# Nanobody replacements against a CENP-V/GFA protein

The target is a bacterial CENP-V/GFA domain-containing protein: MVDVPLRCSCGSVQGMASNVSAKSGVRLTCYCDDCQKFAQYLGRSDILDEYGGTDIFQITPSQIKFTQGSEQLRCVRLKEKGLFRWYTECCKTPIGNTISAGMAFIGTIHNIMDDDSVRDQNLGPRRGNVHSKFAIKPIPGEKKPSSFPLGLLAKIFLKMFIWKIKGMHRPSPFFDKNGQPVVKPTVLK

The starting nanobody, numbered sequentially like the target, is: QVQLQESGGGLVQAGGSLRLSCAASGRRPFLLVMGWFRQAPGKEREFVTAIGSNGRTTNYADSVKGRFTISRDNAKNTAYLQMNSLKPEDTAVYYCAGGYPPDPNSPEGYQYWGQGTQVTVSS

Modelled complex:
């Protein structure tokens, strides 16, 4: 297990994801339209691959700590009941997506991770593609576009259940003790 | 980074037509929304039209409805503005915009902008 440095594109926000390994999280590429909308809302189409997907490493909020620039943290929801989508205001670097304060889950977006030269070593291989039916063009080697592969969904659900039992949704840099986001979300129409 | 480049502006007589193009380029040039704004001297930048990624979801300012048509070619990452029945009051710098704006009619919400192309309609 290793600690992975977090750094926004301009360097004003820094932090750490602790106790990371190929076994501790789930790495996937998400093609959903909301991930594409979030990227373009931030002016960060560069986080998407040419098929419209972005790499996400699913871990717990308790593993993430910001050591510098936490005042730059911002949150958007694409609709009133959507995911909490976290980013840095200074350079619009996406951080990740959370469901709620009670869920031991954050889908961490690859751009906040500082050293992508060792990413495969630290995070392990990508487990698959999700929501590939929303890709902007056909993904090579993808025989049947789908919403979410059942085997991958089951693995994520089991991990979230174990993480919740272990209390790994707390402490969180994203939600306070009362379960409120640490920054008031901007809700889009 | 996405760059937008307008072309097709120029001088035209009232009642004439022009076709503007906006090519998106860069590492990831596909944009969910592409649109056109215009700014006449001494006026604020105003909405003209926008088109969604499916090429069918369009919105037009009332002042251009029936005269202007937006389209896009996603294979070329290019949006087009066909301007017909031009009037002197259409004279402006026309700007291409793109991204995912919360309000497609508001210029503040667009993430990417071109440099603009001059359209001049003489009487």

All structures and effects on binding here are computed estimates, and none has been tested by experiment.

## 1. Leu31→Phe/Gly99→Ile

The binder's Leu31 (CDR1) and Gly99 (CDR3) only graze the target's Gln40. What happens when both grow?

The variant is predicted to bind far more weakly, so the starting design remains the baseline. No reliable binding position emerges. Crowding near Gln40 is plausible, though either replacement could be responsible.

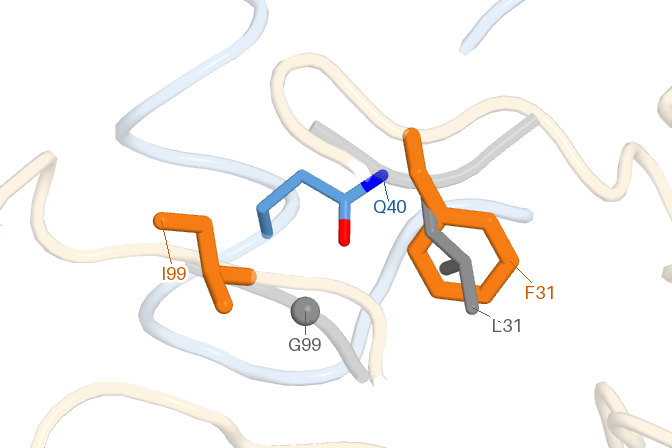
Leu31→Phe/Gly99→Ile beside target Gln40, with old side chains gray, new ones orange and target residues blue. In every panel, a dashed line is a polar contact in that particular model; some don't hold up in repeat predictions, and the text doesn't count them.

## 2. Tyr100→Arg

Tyr100 in CDR3 rests against Lys37, Gln40 and Tyr41 on a target helix. How does arginine fare there?

It comes out far behind in the prediction, with no convincing placement on the target. Arginine probably fits the helix less well than a ring, and it would bring positive charge close to target Lys37.

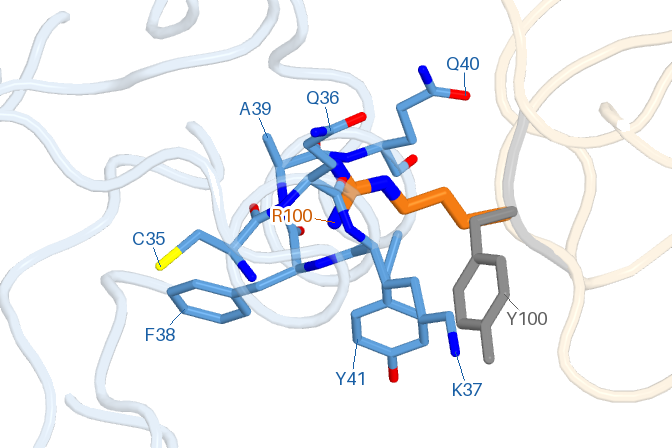
Tyr100→Arg overlaid on the baseline's pose, along target residues Cys35 to Tyr41.

## 3. Arg28→Leu/Leu31→Phe

Arg28 in CDR1 lies against target Ser45, Leu48, Asp49 and Glu50, hydrogen-bonding to the backbone of Leu48 and Asp49. Binder Leu31 skims target Gln40. What do leucine at 28 and phenylalanine at 31 do?

Predicted binding is much weaker, and the model cannot settle on a complex. Leucine cannot make arginine's side-chain hydrogen bonds, a likely cost, but Phe31 may also contribute.

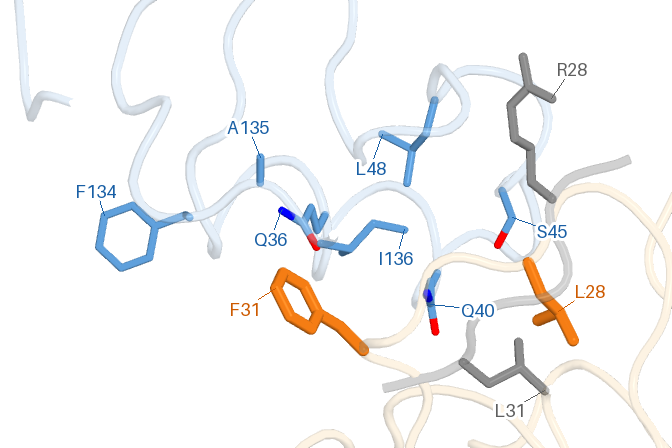
Arg28→Leu/Leu31→Phe overlaid on the baseline's pose, near target Gln40, Ser45, Leu48 and Ile136.

## 4. Leu31→Val/Tyr112→Leu

Tyr112 in CDR3 touches target Gly43 and hydrogen-bonds to the backbone of Gly43 and Ser45, while binder Leu31 hardly meets target Gln40. What follows from shrinking both?

This variant is predicted to bind more tightly and becomes the baseline. Val31 still only brushes Gln40, Leu112 has no consistent contact with the target, and binder Gln111 stops packing against Gln40. These contacts do not explain the gain, and neither replacement can be credited alone.

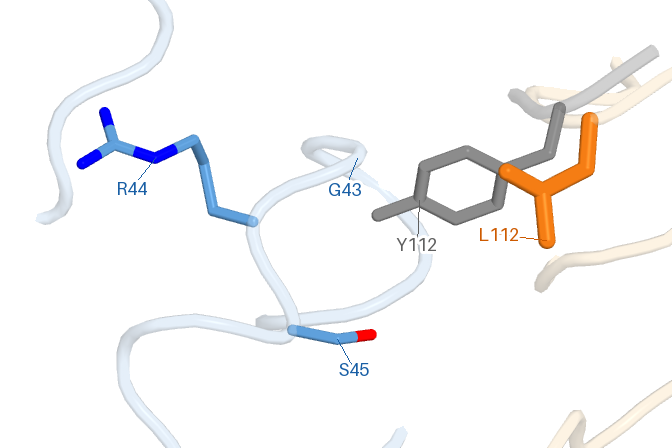
Tyr112→Leu beside target Gly43, Arg44 and Ser45.

## 5. Tyr100→Asn

The binder's Tyr100 still covers target Lys37, Gln40 and Tyr41. What is the effect of a small, polar asparagine?

The prediction puts it far behind the baseline and offers no dependable pose. Asparagine can form hydrogen bonds, but it presumably lacks the broad surface that tyrosine lays against the helix.

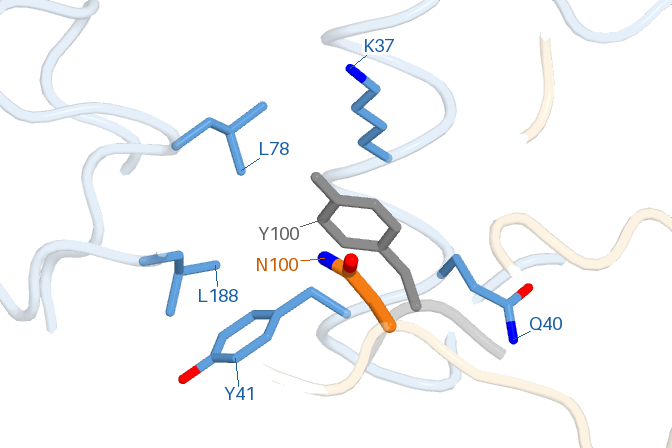
Tyr100→Asn among target Lys37, Gln40, Tyr41, Leu78 and Leu188.

## 6. Leu32→Val/Gly99→Phe

Leu32 in CDR1 contacts target Gln36, Lys37 and Gln40, and its backbone hydrogen-bonds to Gln40, which binder Gly99 just reaches. What if position 32 shrinks while 99 gains a ring?

The pair is predicted to bind far more weakly, and its placement is uncertain. Phenylalanine may not fit where glycine sits, although the shorter valine could also play a part.

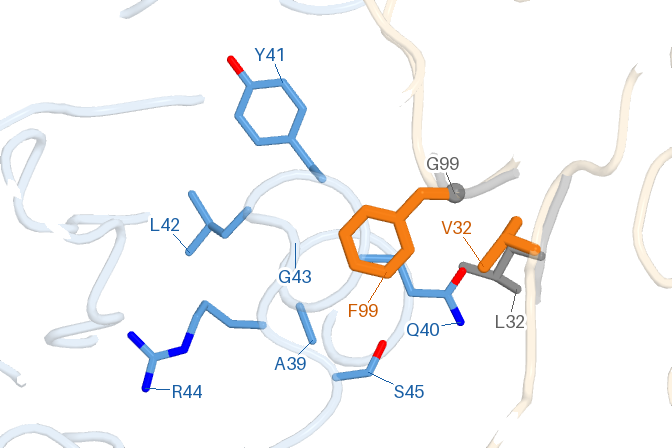
Leu32→Val/Gly99→Phe overlaid on the baseline's pose, along target residues Ala39 to Ser45.

## 7. Tyr100→Phe

Binder Tyr100 presents its ring to target Lys37, Gln40 and Tyr41. What does removing just the hydroxyl do?

Phenylalanine comes out behind in the prediction, though less severely than arginine or asparagine. It touches the same target residues as tyrosine, so the contacts leave the loss unexplained. The comparison suggests that the ring holds the pose and the hydroxyl adds something further.

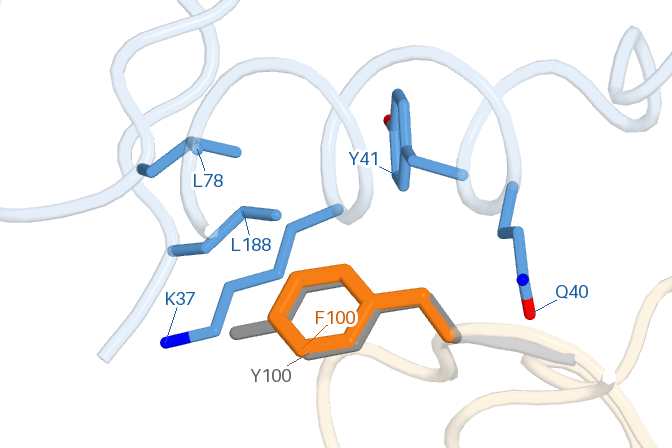
Tyr100→Phe with target Lys37, Gln40, Tyr41, Leu78 and Leu188.

## 8. Arg28→Val

In the baseline, binder Arg28 leans on target Ser45, Asp49 and Glu50 and bonds to the backbone of Leu48 and Asp49. How does valine compare?

Much weaker binding is predicted, without a well-defined complex. Valine is short and nonpolar, so it probably gives up the bonds to this acidic loop without reaching another surface.

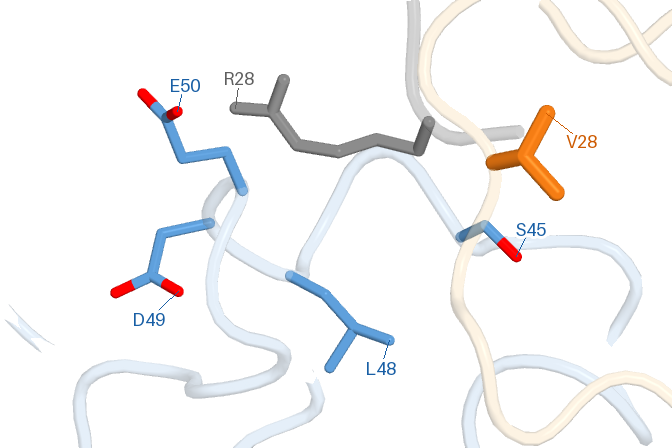
Arg28→Val overlaid on the baseline's pose, beside target Ser45, Leu48, Asp49 and Glu50.

## 9. Leu32→His

The binder's Leu32 sits against target Gln36, Lys37 and Gln40. What happens with histidine in its place?

This variant falls far behind in the prediction and finds no trustworthy position on the target. A rigid, polar ring may be hard to accommodate so close to the helix.

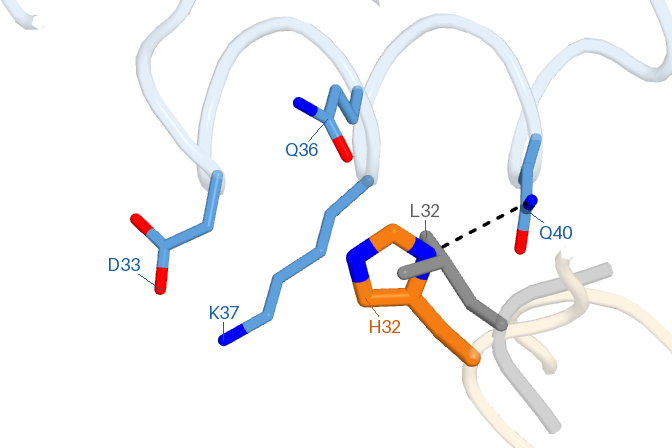
Leu32→His facing target Asp33, Gln36, Lys37 and Gln40.

## 10. Arg28→Tyr

Binder Arg28 holds the backbone of target Leu48 and Asp49 and touches Ser45, Asp49 and Glu50. What does tyrosine do here?

It is predicted to bind more tightly, and Tyr28 joins the baseline. The new side chain hydrogen-bonds to target Gln36 and settles against Ser45, Leu48, Gly52 and Ile136, while binder Leu32 loses its contact with Gln36. A large ring with a polar tip apparently reaches enough nonpolar surface, along with a new bonding partner, to outweigh arginine's lost bonds.

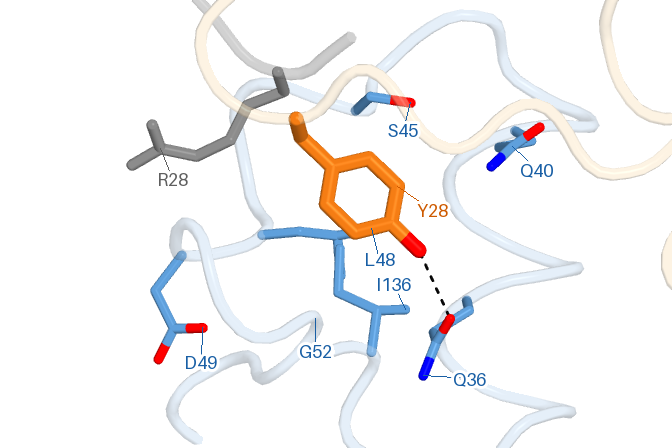
Arg28→Tyr among target Gln36, Ser45, Leu48, Gly52 and Ile136.

## 11. Arg27→Pro/Gly99→Ala

Arg27 in CDR1 hydrogen-bonds to the backbone of target Asp46 and Leu48, and binder Gly99 lightly meets target Gln40. How do proline and alanine change things?

Together they come out far behind in the prediction. Ala99 now presses against Gln40, but Pro27 makes no lasting contact with the target. Losing arginine's bonds is a likely cause, though the added methyl group at 99 may carry its own cost.

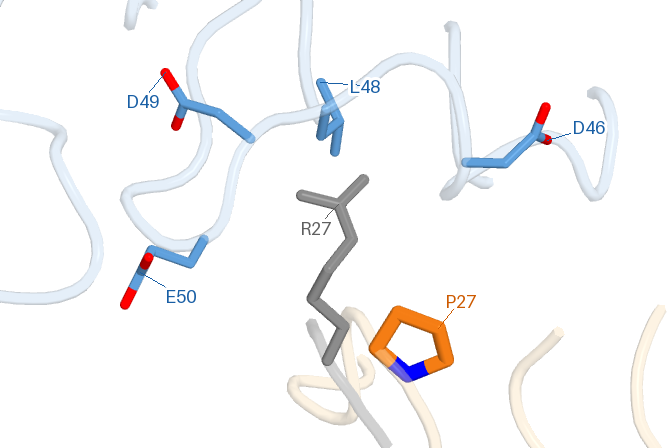
Arg27→Pro beside target Asp46, Leu48, Asp49 and Glu50.

## 12. Tyr28→His/Leu32→Val

Binder Tyr28 bonds to target Gln36 and contacts Ser45, Leu48, Gly52 and Ile136. Binder Leu32 meets target Lys37 and Gln40. What results from smaller side chains at both positions?

The variant is predicted to bind much more weakly. Val32 preserves leucine's contacts, including the backbone bond to Gln40, whereas His28 keeps only Leu48 and Ile136. This points to histidine's shorter reach, although the paired replacements prevent a firm attribution.

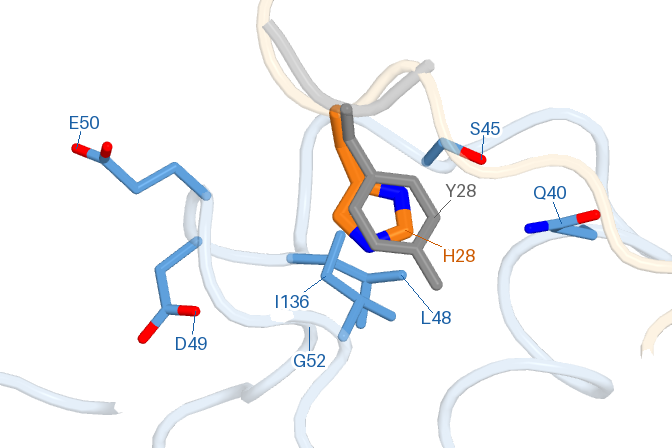
Tyr28→His near target Ser45, Leu48, Gly52 and Ile136.

## 13. Leu32→Thr

Binder Leu32 packs against target Lys37 and Gln40 and bonds to Gln40 through its backbone. How does threonine fare?

Threonine comes out ahead in the prediction and is carried into the baseline. It gives up leucine's packing, keeps the backbone bond and adds a side-chain hydrogen bond to Gln40. Nearby, binder Tyr28 gains a bond to Gln40 and packing against target Gln36, and binder Arg27 now touches target Glu50, while binder Phe30 loses its backbone bond to Gln40. A small hydroxyl-bearing residue seems to allow a better polar network around this glutamine.

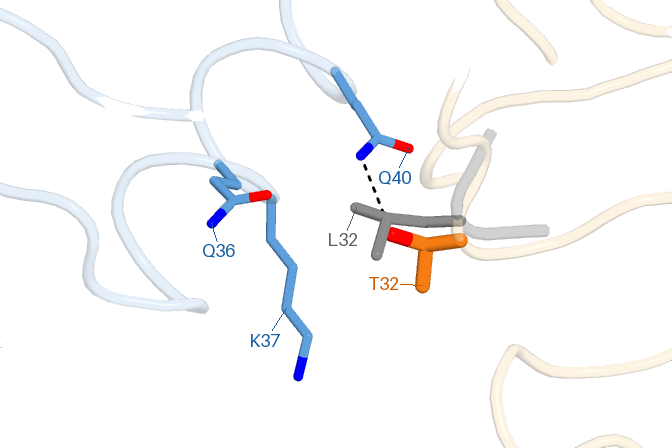
Leu32→Thr facing target Gln36, Lys37 and Gln40.

## 14. Tyr100→Gly/Pro102→Thr

In CDR3, Tyr100 now contacts target Lys37, Gln40, Tyr41 and Leu188, and Pro102 also rests on Tyr41 and Leu188. What do glycine and threonine bring?

Binding is predicted to be far weaker, with no credible pose. The replacements remove both rings from this patch and probably loosen the loop, but their separate effects are unknown.

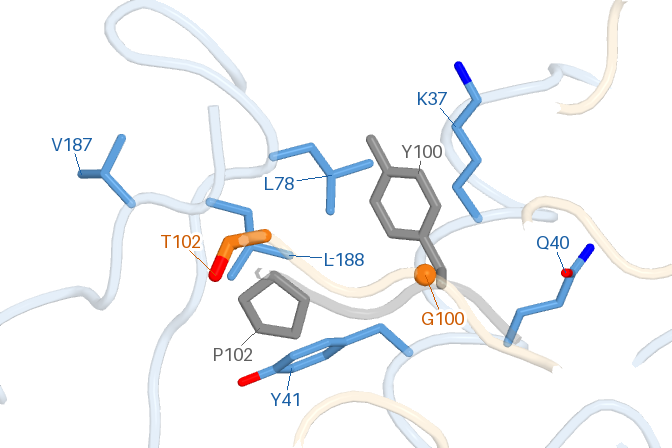
Tyr100→Gly/Pro102→Thr overlaid on the baseline's pose, near target Lys37, Gln40, Tyr41 and Leu188.

## 15. Tyr28→Arg

Binder Tyr28 now bonds to target Gln36 and Gln40 while lying against Gln36, Ser45, Leu48, Gly52 and Ile136. What if the original arginine returns?

The variant lands far behind in the prediction and cannot be placed reliably. Arginine supports a defined pose in variant 4, which differs only in having Leu32. The benefit of Thr32 therefore seems to depend on Tyr28, perhaps because both engage Gln40.

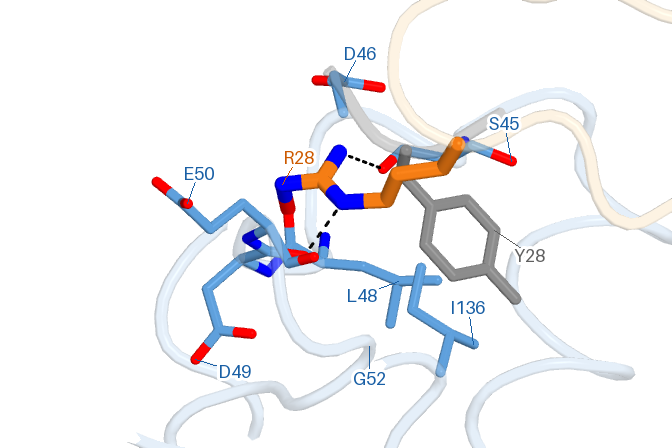
Tyr28→Arg among target Ser45, Leu48, Asp49, Glu50 and Ile136.

## 16. Gly99→Ile

The binder's Gly99 makes only glancing contact with target Gln40. What does isoleucine do on its own?

It is predicted to bind far more weakly, and no clear complex forms in the model. Here the loss belongs to position 99 alone. Glycine may leave necessary room, or permit a backbone shape that a branched residue resists.

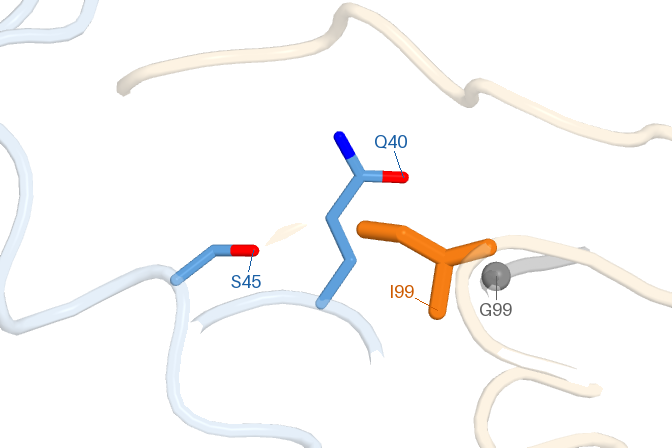
Gly99→Ile overlaid on the baseline's pose, beside target Gln40 and Ser45.

## 17. Gly99→His/Tyr100→Trp

Binder Gly99 borders target Gln40, and its neighbor Tyr100 spans target Lys37, Gln40, Tyr41 and Leu188. How do histidine and tryptophan compare?

They come out far behind in the prediction, leaving the binding position unresolved. Bulk at 99 is a likely problem, as with isoleucine, so tryptophan cannot be judged separately.

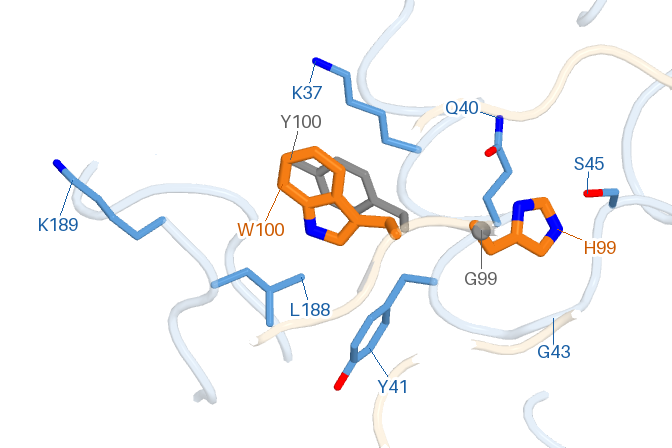
Gly99→His/Tyr100→Trp overlaid on the baseline's pose, near target Lys37, Gln40, Tyr41 and Leu188.

## 18. Arg27→Asn/Pro29→Met

In CDR1, Arg27 bonds to the backbone of target Asp46 and Leu48 and touches Glu50, while Pro29 grazes target Ile136. What follows from asparagine and methionine?

Much weaker binding is predicted, with no dependable pose. Asparagine may be too short to reach the target's backbone, and removing proline may relax the shape of CDR1. Either could account for the loss.

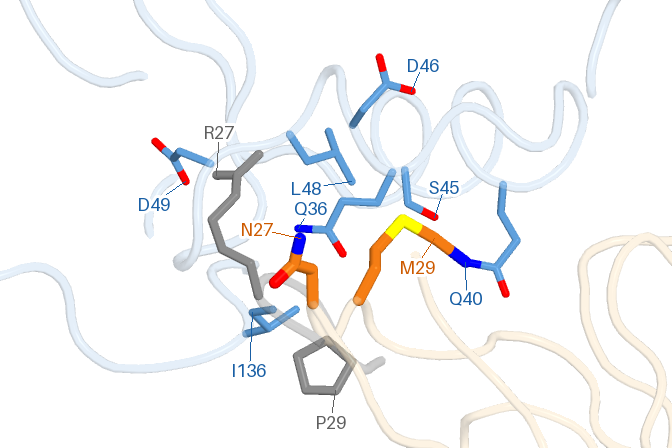
Arg27→Asn/Pro29→Met near target Asp46, Leu48, Asp49 and Ile136.

## The resulting design and what the target wants

The best design is variant 13, which carries Arg28→Tyr/Leu31→Val/Leu32→Thr/Tyr112→Leu. Its interface is modeled with confidence, and it is predicted to bind far more tightly than the starting nanobody.

Its sequence is: QVQLQESGGGLVQAGGSLRLSCAASGRYPFVTVMGWFRQAPGKEREFVTAIGSNGRTTNYADSVKGRFTISRDNAKNTAYLQMNSLKPEDTAVYYCAGGYPPDPNSPEGYQLWGQGTQVTVSS

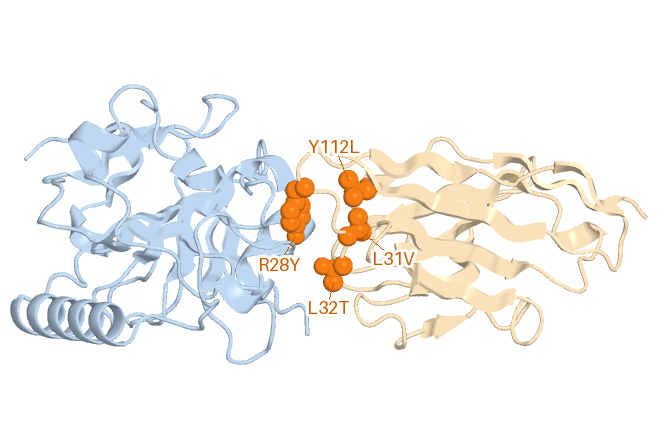
The whole final complex, with the target pale blue, the binder pale orange and side chains that differ from the start as orange spheres.

The predictions favor a binder that surrounds target Gln40 with CDR1 and CDR3. In CDR1, they favor a long hydrogen-bond donor, Arg27, for the backbone of target Asp46 and Leu48. Next to it belongs a ring with a polar tip, Tyr28, which covers target Leu48 and Ile136 and bonds to Gln36 and Gln40. The small, polar Thr32 is favored in partnership with that tyrosine, and binder Phe30 adds packing against Ile136.

In CDR3, Tyr100 is preferred to every alternative tried against the target helix, and it shares target Tyr41 and Leu188 with binder Pro102. The binder's Gln111 and framework Gln1 bond to the backbone of target Tyr41 and Gly43, respectively, though no variant tests them. Binder Val31 and Leu112 are supported only as a pair.

The predictions argue against bulk at binder position 99, short side chains at 28, histidine at 32 and loss of the ring at 100. On the less direct evidence of paired replacements, they also argue against giving up Arg27.